Nanobody designs against a stress-response A/B barrel protein

The target was the stress-response A/B barrel domain-containing protein from Dissophora globulifera, possibly just one domain of it.

Target sequence: MTIAHVVLLKVKPSVSEEKAQEILKALADLREKLPKGVMQSVHLGTNFADHNQGFTHSFTMTFKTKEDLEFYNVSEVHQDVAKNLVFPNIDDVLAVDYNVVDYSYPLI

Starting nanobody, numbered sequentially along the chain: QVQLVESGGGLVQPRGSLRLSCAASGFTISSYYMSWYRQAPGKEREMVSTISKSGRFTNYSDSVKGRFTISRDNAKNTVYLHMNSLKPEDTAVYYCNAFSYRPDPWGQGTQVTVSS

The two are predicted to dock like this:
Amino acid sequence: MTIAHVVLLKVKPSVSEEKAQEILKALADLREKLPKGVMQSVHLGTNFADHNQGFTHSFTMTFKTKEDLEFYNVSEVHQDVAKNLVFPNIDDVLAVDYNVVDYSYPLI
Amino acid sequence: QVQLVESGGGLVQPRGSLRLSCAASGFTISSYYMSWYRQAPGKEREMVSTISKSGRFTNYSDSVKGRFTISRDNAKNTVYLHMNSLKPEDTAVYYCNAFSYRPDPWGQGTQVTVSS
Repeated sequence: MTIAHVVLLKVKPSVSEEKAQEILKALADLREKLPKGVMQSVHLGTNFADHNQGFTHSFTMTFKTKEDLEFYNVSEVHQDVAKNLVFPNIDDVLAVDYNVVDYSYPLI
Repeated sequence: QVQLVESGGGLVQPRGSLRLSCAASGFTISSYYMSWYRQAPGKEREMVSTISKSGRFTNYSDSVKGRFTISRDNAKNTVYLHMNSLKPEDTAVYYCNAFSYRPDPWGQGTQVTVSS
């Protein structure tokens, strides 16, 4: 069952957009640094919503299983990016993890 | 106020064992992935081990796999590192840390010295 891992970042106002994009690039690169098939997909960008509560950027990753998400979370490559690039440059983070639900109707 | 207090270090002979403890106060570790790091003189702080919120998933650096075991007791708000088959290369100050977006709550660490 596919797992969605959605993260909103509140990047510090003092951090340039260039630096913020560097951080997003490092997060995107994790897919290739993990064993093949752990992270199915990653996409990310700058938040342009009006009702954003100060969250400036976001990324979404998908995993085949909860076990793959847990492997990612404890992996050294993820921990290093988080501690060295993400956490020093943000004021807040919000994460949402859910099992993807498909509302498909049968074809006749 | 957030604090992490490491303890259980000491001087030990090669192939000896130690159990390190990390007591947290000011926050509840059950909400966080918890890690052990170490820093040898003149070296960068490096990850040793990480444990998931429930304790179900763990990871270890290659240098300690099979010798060290991380565990947590969420009811006691404490993380442990059981170190077996210790080598002189394991000599370092050991730190625990929460995986948190707030300023990292590093403690003073606990010194582990493995005699050569």

All structures and outcomes here were computed predictions, and none was tested by experiment.

The first design, Y33→L + F57→Y, was predicted to bind better than the start. The starting nanobody could not be placed reliably on the target, but now L33 in CDR1 rested against the target's N73, and Y57 in CDR2 against its E70 and V74, all helical residues. Either mutation could have been responsible, and both were carried forward as the parent sequence.

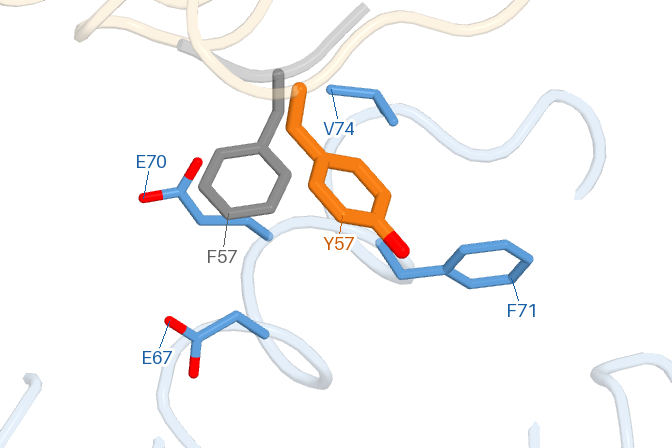
F57→Y beside target E67, E70, F71 and V74, with the old side chain gray, the new one orange and the target's residues blue. Dashes in these pictures mark polar contacts in a single prediction; the text counts only contacts that most of the models share.

Design 2, Y57→F + F99→W, scored far below the parent sequence and had no dependable binding pose. In the parent, F99 of CDR3 had lain against the target's H78, Q79, A82 and F87, with a backbone hydrogen bond to K83. Tryptophan may have been too large for that spot, although the hydroxyl at position 57 was removed at the same time.

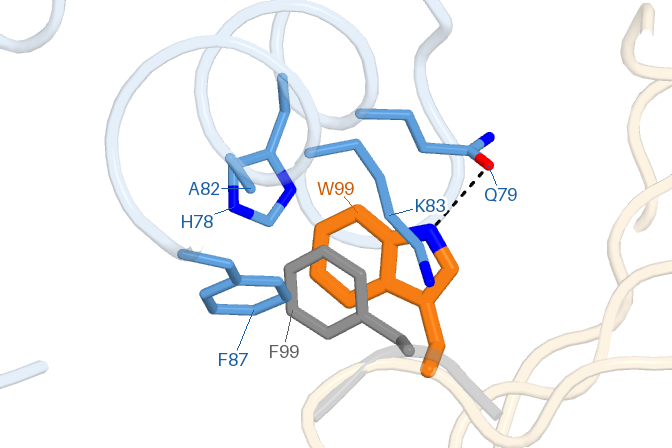
F99→W with target H78, Q79, A82, K83 and F87.

With S100→M + Y101→W, both in CDR3, predicted affinity rose sharply. Y101 had made no lasting contact, whereas W101 spread across the target's loop residues F87 and I90 and strand residues D91, D92 and V93, a surface that plausibly suited a broad indole ring. M100 only grazed F87, as serine had. The binder's M47 and T50 also picked up contacts with target Q79, while its R102 lost a hydrogen bond to the backbone of target I90. This became the parent sequence.

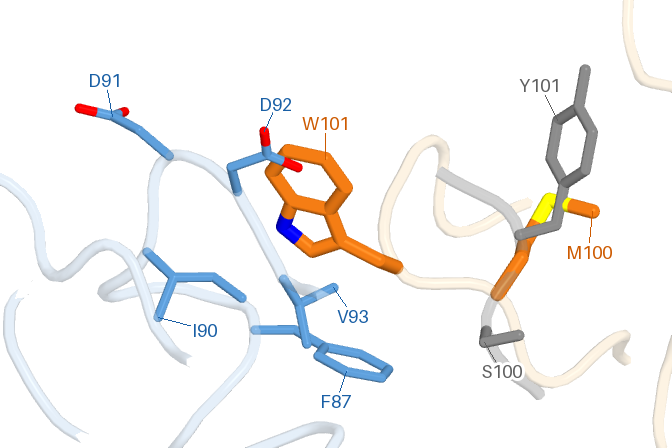
S100→M + Y101→W near target F87, I90, D91, D92 and V93, with the old binder laid onto the new pose.

L33→V + M100→L brought a large predicted loss. The shorter V33 only brushed the target's N73, V74 and Q79, and L100 no longer reached its F87. The binder's S52 and S54 gained hydrogen bonds to target E70, but M47 and T50 let go of target Q79, and W101 of target I90. The nanobody seemed to have shifted toward one end of the site at the expense of the rest.

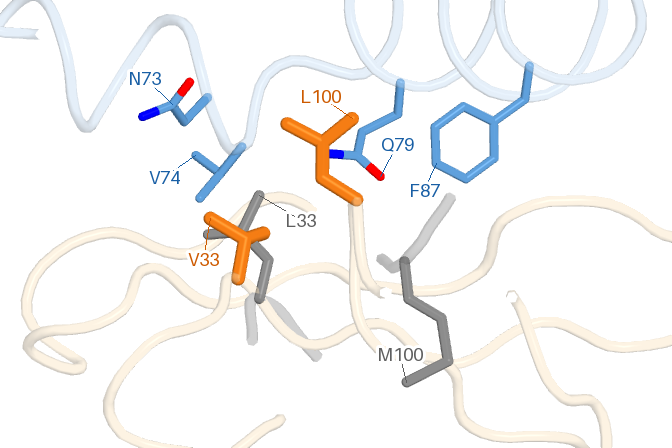
L33→V + M100→L with target N73, V74, Q79 and F87.

Design 5, T50→S + A98→L, ranked worse than the parent sequence. Serine in CDR2 kept the hydrogen bond to target Q79 but, lacking threonine's methyl group, no longer packed against target V74. In CDR3, A98 had just touched target K83, and L98 bonded to it through the backbone. Binder L33 also gained contact with V74. The missing methyl was one possible cause, though the leucine could have contributed.

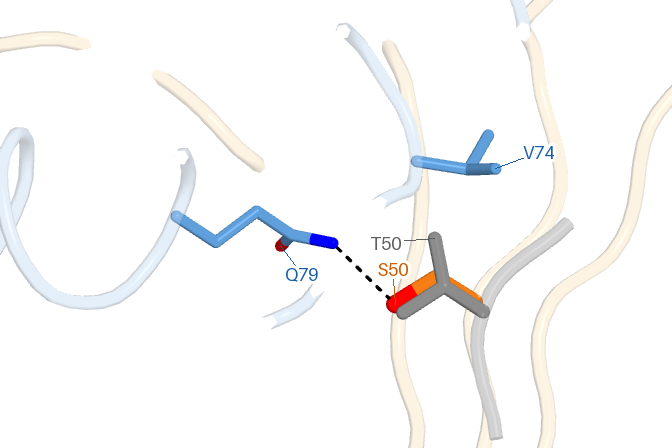
T50→S beside target V74 and Q79.

The single mutation S35→R was predicted to bind far worse. This small CDR1 serine had formed a hydrogen bond with target Q79, and with arginine in its place no convincing complex emerged. A long, positive side chain probably found too little room there, and may also have been repelled by the target's nearby K83.

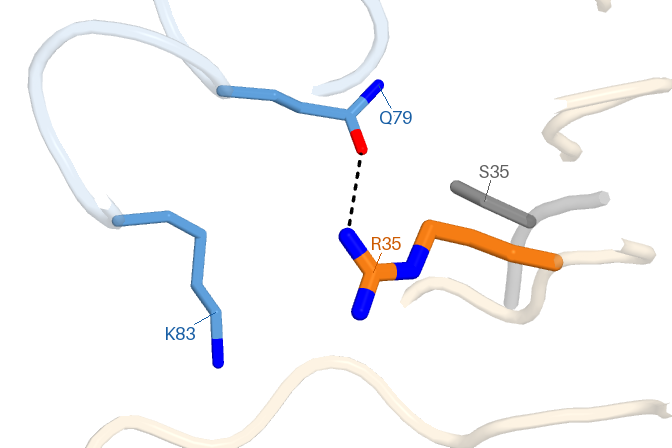
S35→R with target Q79 and K83.

Design 7 added just a hydroxyl, F99→Y, and scored far below the parent sequence. Tyrosine kept the phenylalanine's contacts with target H78, Q79, A82, K83 and F87 and added a hydrogen bond to H78, while binder R102 gained a salt bridge to target D91. The contacts therefore did not explain the loss. Perhaps burying a polar group cost more than the new bond returned.

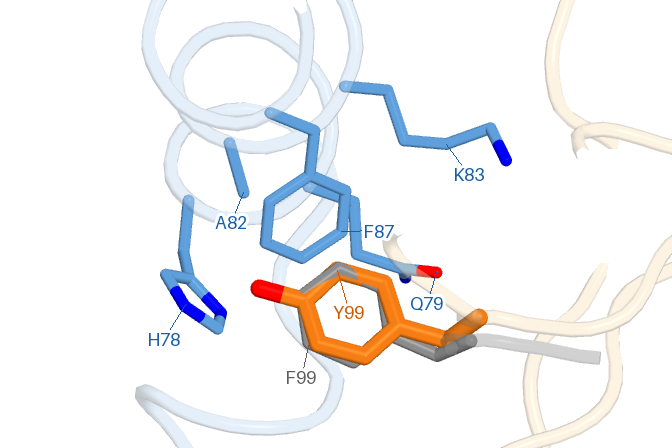
F99→Y among target H78, Q79, A82, K83 and F87.

Next came the reversal W101→Y, and predicted affinity fell steeply. The packing against target F87, I90, D91, D92 and V93 disappeared, and tyrosine found no steady partner. Because M100 stayed in place, this design isolated the tryptophan and showed that the methionine could not sustain the gain of design 3 without it.

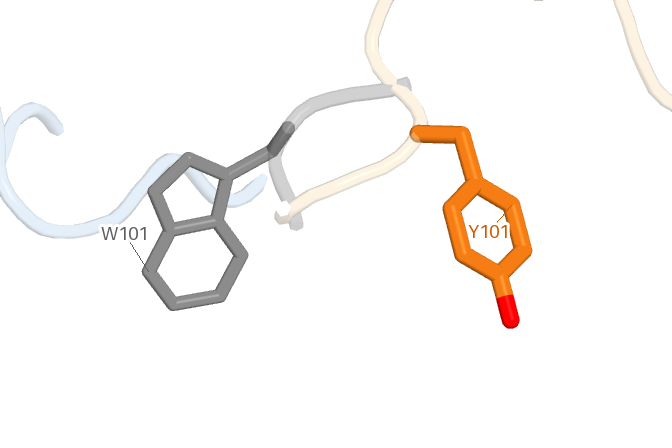
W101→Y with the old binder laid onto the new pose and no target residue close enough to be drawn.

Y57→W + N97→D ranked far worse. W57 reached the target's E67 as well as E70, and at the base of CDR3, D97 turned asparagine's hydrogen bond with target K83 into a salt bridge. Binder Y37 also met K83, while M47 lost target Q79. These contacts gave little warning of so large a loss, although a partly buried carboxylate can pay heavily for shedding its water.

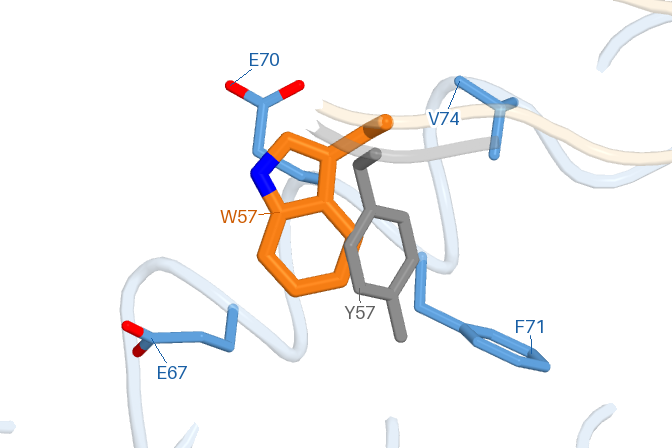
Y57→W beside target E67, E70, F71 and V74.

In design 10, F99→H produced a large predicted loss. Phenylalanine had nestled among target H78, Q79, A82, K83 and F87, but the histidine variant could not be placed with any certainty. Taken with the tyrosine result, this suggested that an aromatic ring was not enough at this position and that it also had to be nonpolar.

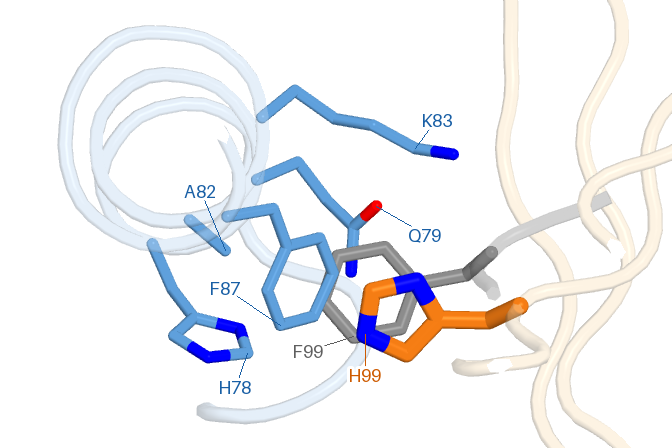
F99→H with target H78, Q79, A82, K83 and F87.

P103→L, in CDR3, was predicted to bind better. Neither proline nor leucine made a persistent contact with the target, so the interface offered no direct explanation. Removing proline's backbone constraint may have helped the loop present F99 and W101. The mutation joined the parent sequence.

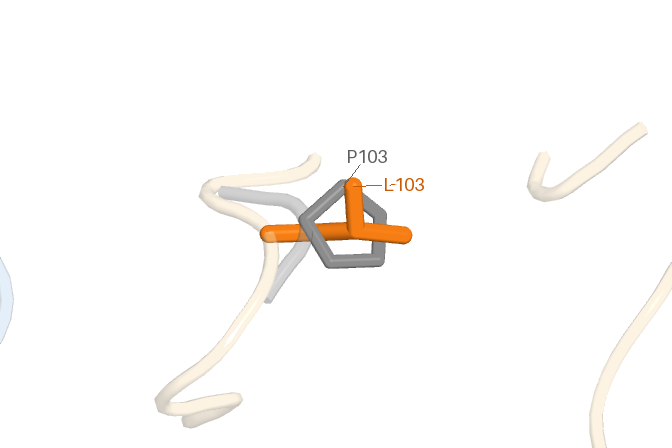
P103→L, with no target residue near enough to be drawn.

Design 12, N59→I + W101→L, scored far below this new parent. In CDR2, isoleucine still lay against target V74 but could not make asparagine's hydrogen bond to its backbone. Leucine kept only V93 from the tryptophan's target patch. Binder L33, S54 and R56 gained contacts with target V74, E70 and E67 respectively, while M47 lost target Q79. Each mutation had removed an interaction, so both may have mattered.

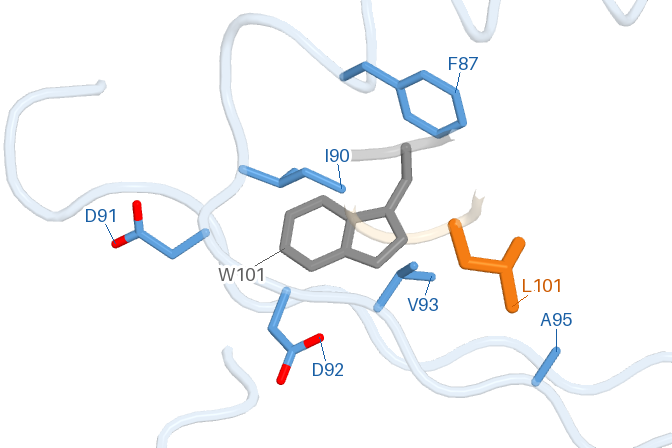
W101→L near target F87, I90, D91, D92, V93 and A95.

Predicted affinity also dropped a long way with N59→R + F99→Q, which left no trustworthy pose. The parent had used these positions to hold the target's V74 and the surface running from its H78 to F87. A polar glutamine failing at 99 fitted the earlier results, but the long arginine could also have disrupted the fit.

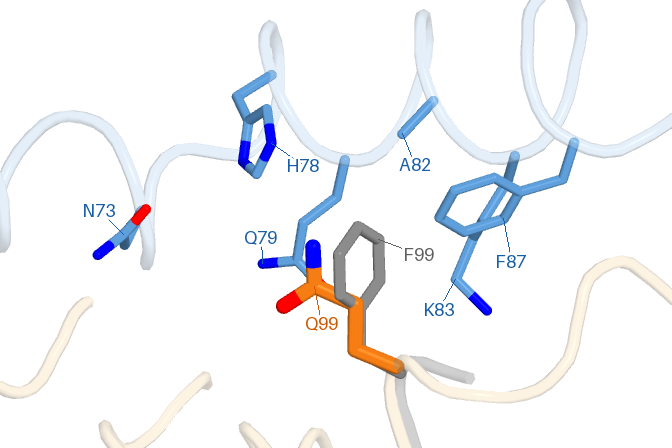
F99→Q with target N73, H78, Q79, A82, K83 and F87, the variant laid onto the earlier design's pose.

Y57→F + D104→N ranked worse than the parent sequence. Phenylalanine lay against target E67 and E70 just as tyrosine now did, so the hydroxyl was not needed for that packing. In CDR3, however, D104 had formed a salt bridge with target K83, and neutral asparagine made no stable contact. The lost charge pair was the likelier cause, though it was not tested alone.

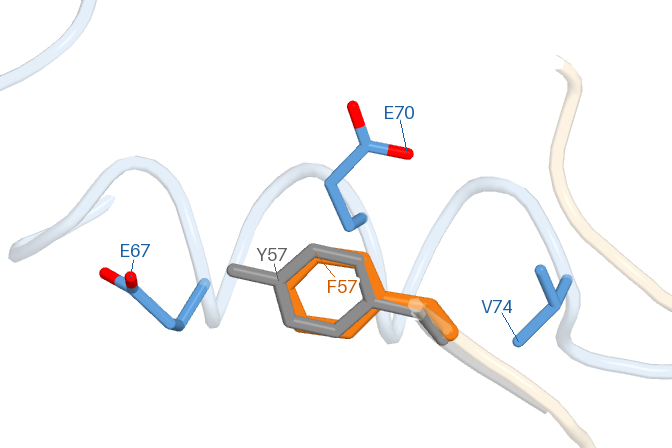
Y57→F beside target E67, E70 and V74.

Design 15, L33→N, was predicted to bind far worse. Leucine had only skimmed the target's N73 and V74, and asparagine made a hydrogen bond to N73, but binder S35 lost its bond to target Q79. The leucine may have mattered less for its own contacts than for keeping its neighbors in position.

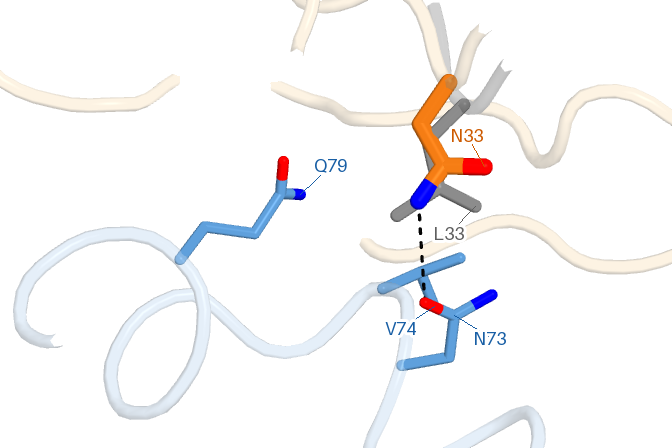
L33→N with target N73, V74 and Q79.

N97→D + W101→L gave another large predicted loss. D97 again formed a salt bridge with target K83, but the binder's D104 lost its own, so one charge pair merely replaced another. L101 held none of the tryptophan's contacts. Binder S35 and M47 both came away from target Q79, with only a contact between binder L33 and target V74 gained in return.

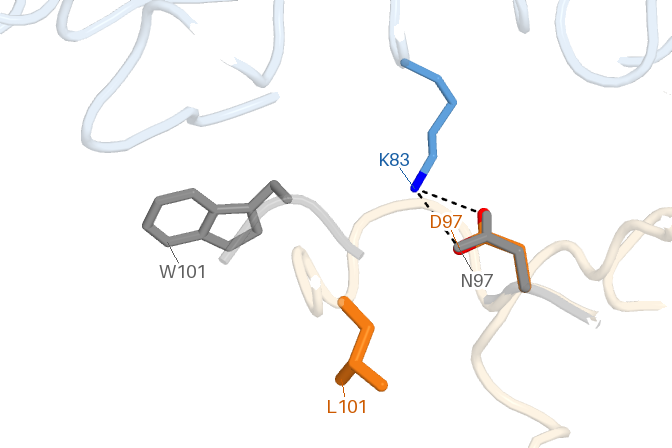
N97→D + W101→L with target K83, the old binder laid onto the new pose.

Design 17, L33→I + M100→F, scored far below the parent sequence. Isoleucine sat more firmly against target N73 than leucine had, and phenylalanine, like methionine, made only glancing contact with target F87. Meanwhile binder M47 and T50 lost target Q79, as in design 4. Both designs had put a beta-branched residue at 33 and replaced M100, so the two effects could not be separated.

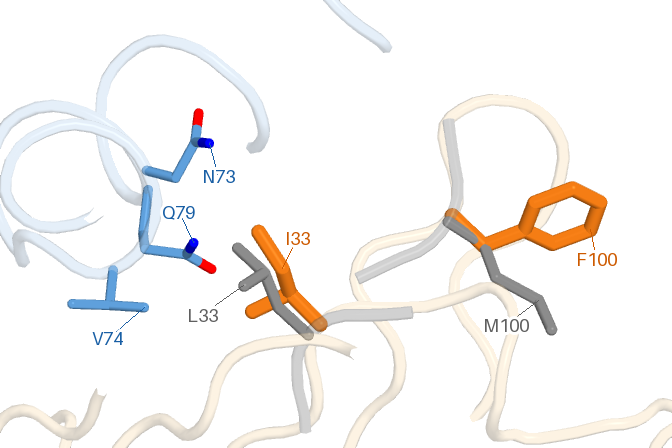
L33→I + M100→F with target N73, V74 and Q79.

With S35→D + Y57→W, predicted affinity fell markedly. D35 traded serine's hydrogen bond with target Q79 for a salt bridge to K83, and W57 lay against target E70 and F71 instead of E67 and E70. Binder Y37 gained a hydrogen bond to K83, and S52 and S54 gained bonds to E70. Yet binder M47 lost Q79, N59 lost its packing against V74, and N97 lost its bond to K83. The new polar contacts apparently did not make up for the original arrangement.

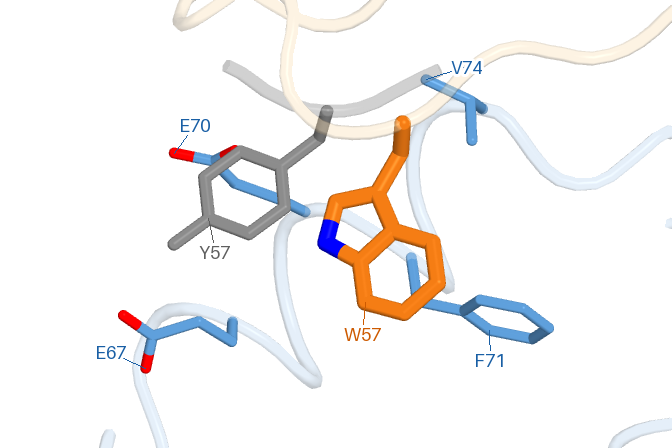
Y57→W beside target E67, E70, F71 and V74.

Design 19, T50→M + Y57→H, ranked far worse and had no reliable pose. T50 had both touched target V74 and hydrogen-bonded to Q79, and the longer methionine lacked the hydroxyl for that bond. Histidine offered a smaller, more polar ring to target E67 and E70. Either change could have unseated CDR2.

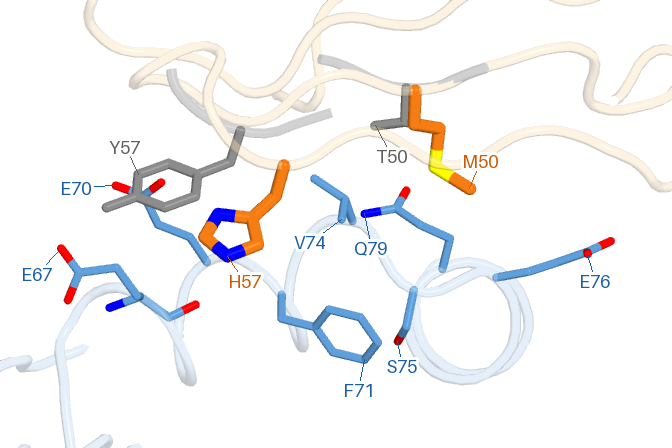
T50→M + Y57→H with target E67, E70, F71, V74, S75, E76 and Q79.

The best sequence overall was design 11, carrying Y33→L + F57→Y + S100→M + Y101→W + P103→L. It was predicted to bind far better than the start, with a confidently modelled interface.

Its sequence: QVQLVESGGGLVQPRGSLRLSCAASGFTISSYLMSWYRQAPGKEREMVSTISKSGRYTNYSDSVKGRFTISRDNAKNTVYLHMNSLKPEDTAVYYCNAFMWRLDPWGQGTQVTVSS

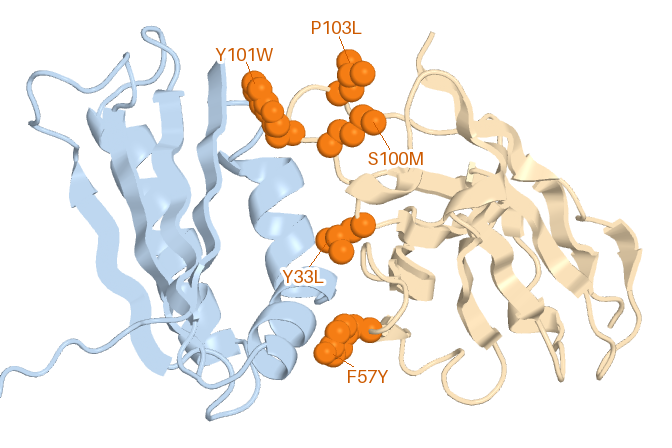
The whole final complex, with the target pale blue, the binder pale orange and the side chains that differ from the start as orange spheres.

For this target, the predictions favored two large CDR3 side chains as anchors. One was a nonpolar phenylalanine at 99, against the target's H78, Q79, A82, K83 and F87. The other was a tryptophan at 101, covering the target's F87 and I90 through V93. Every design that replaced either one scored far lower.

Along the target's helical face, they favored small, neutral hydrogen-bonding residues: binder S35 and T50 for target Q79, N59 for the backbone of target V74, and N97 for target K83, with D104 supplying the charge partner for that lysine. Framework M47 lay against target E76 and Q79, and Y57 against target E67 and E70. Leucine was preferred at 33 and 103 despite little or no direct contact, while methionine at 100 was retained without being tested alone.

The predictions argued against polar groups at 99, smaller side chains at 101, charge at 35, and asparagine at 33. Aspartate at 97 and tryptophan at 57 also appeared only in losing designs, though always with a second mutation. Above all, extra hydrogen bonds and salt bridges did not bring a predicted gain by themselves, and they often came at the cost of the binder's hold on target Q79.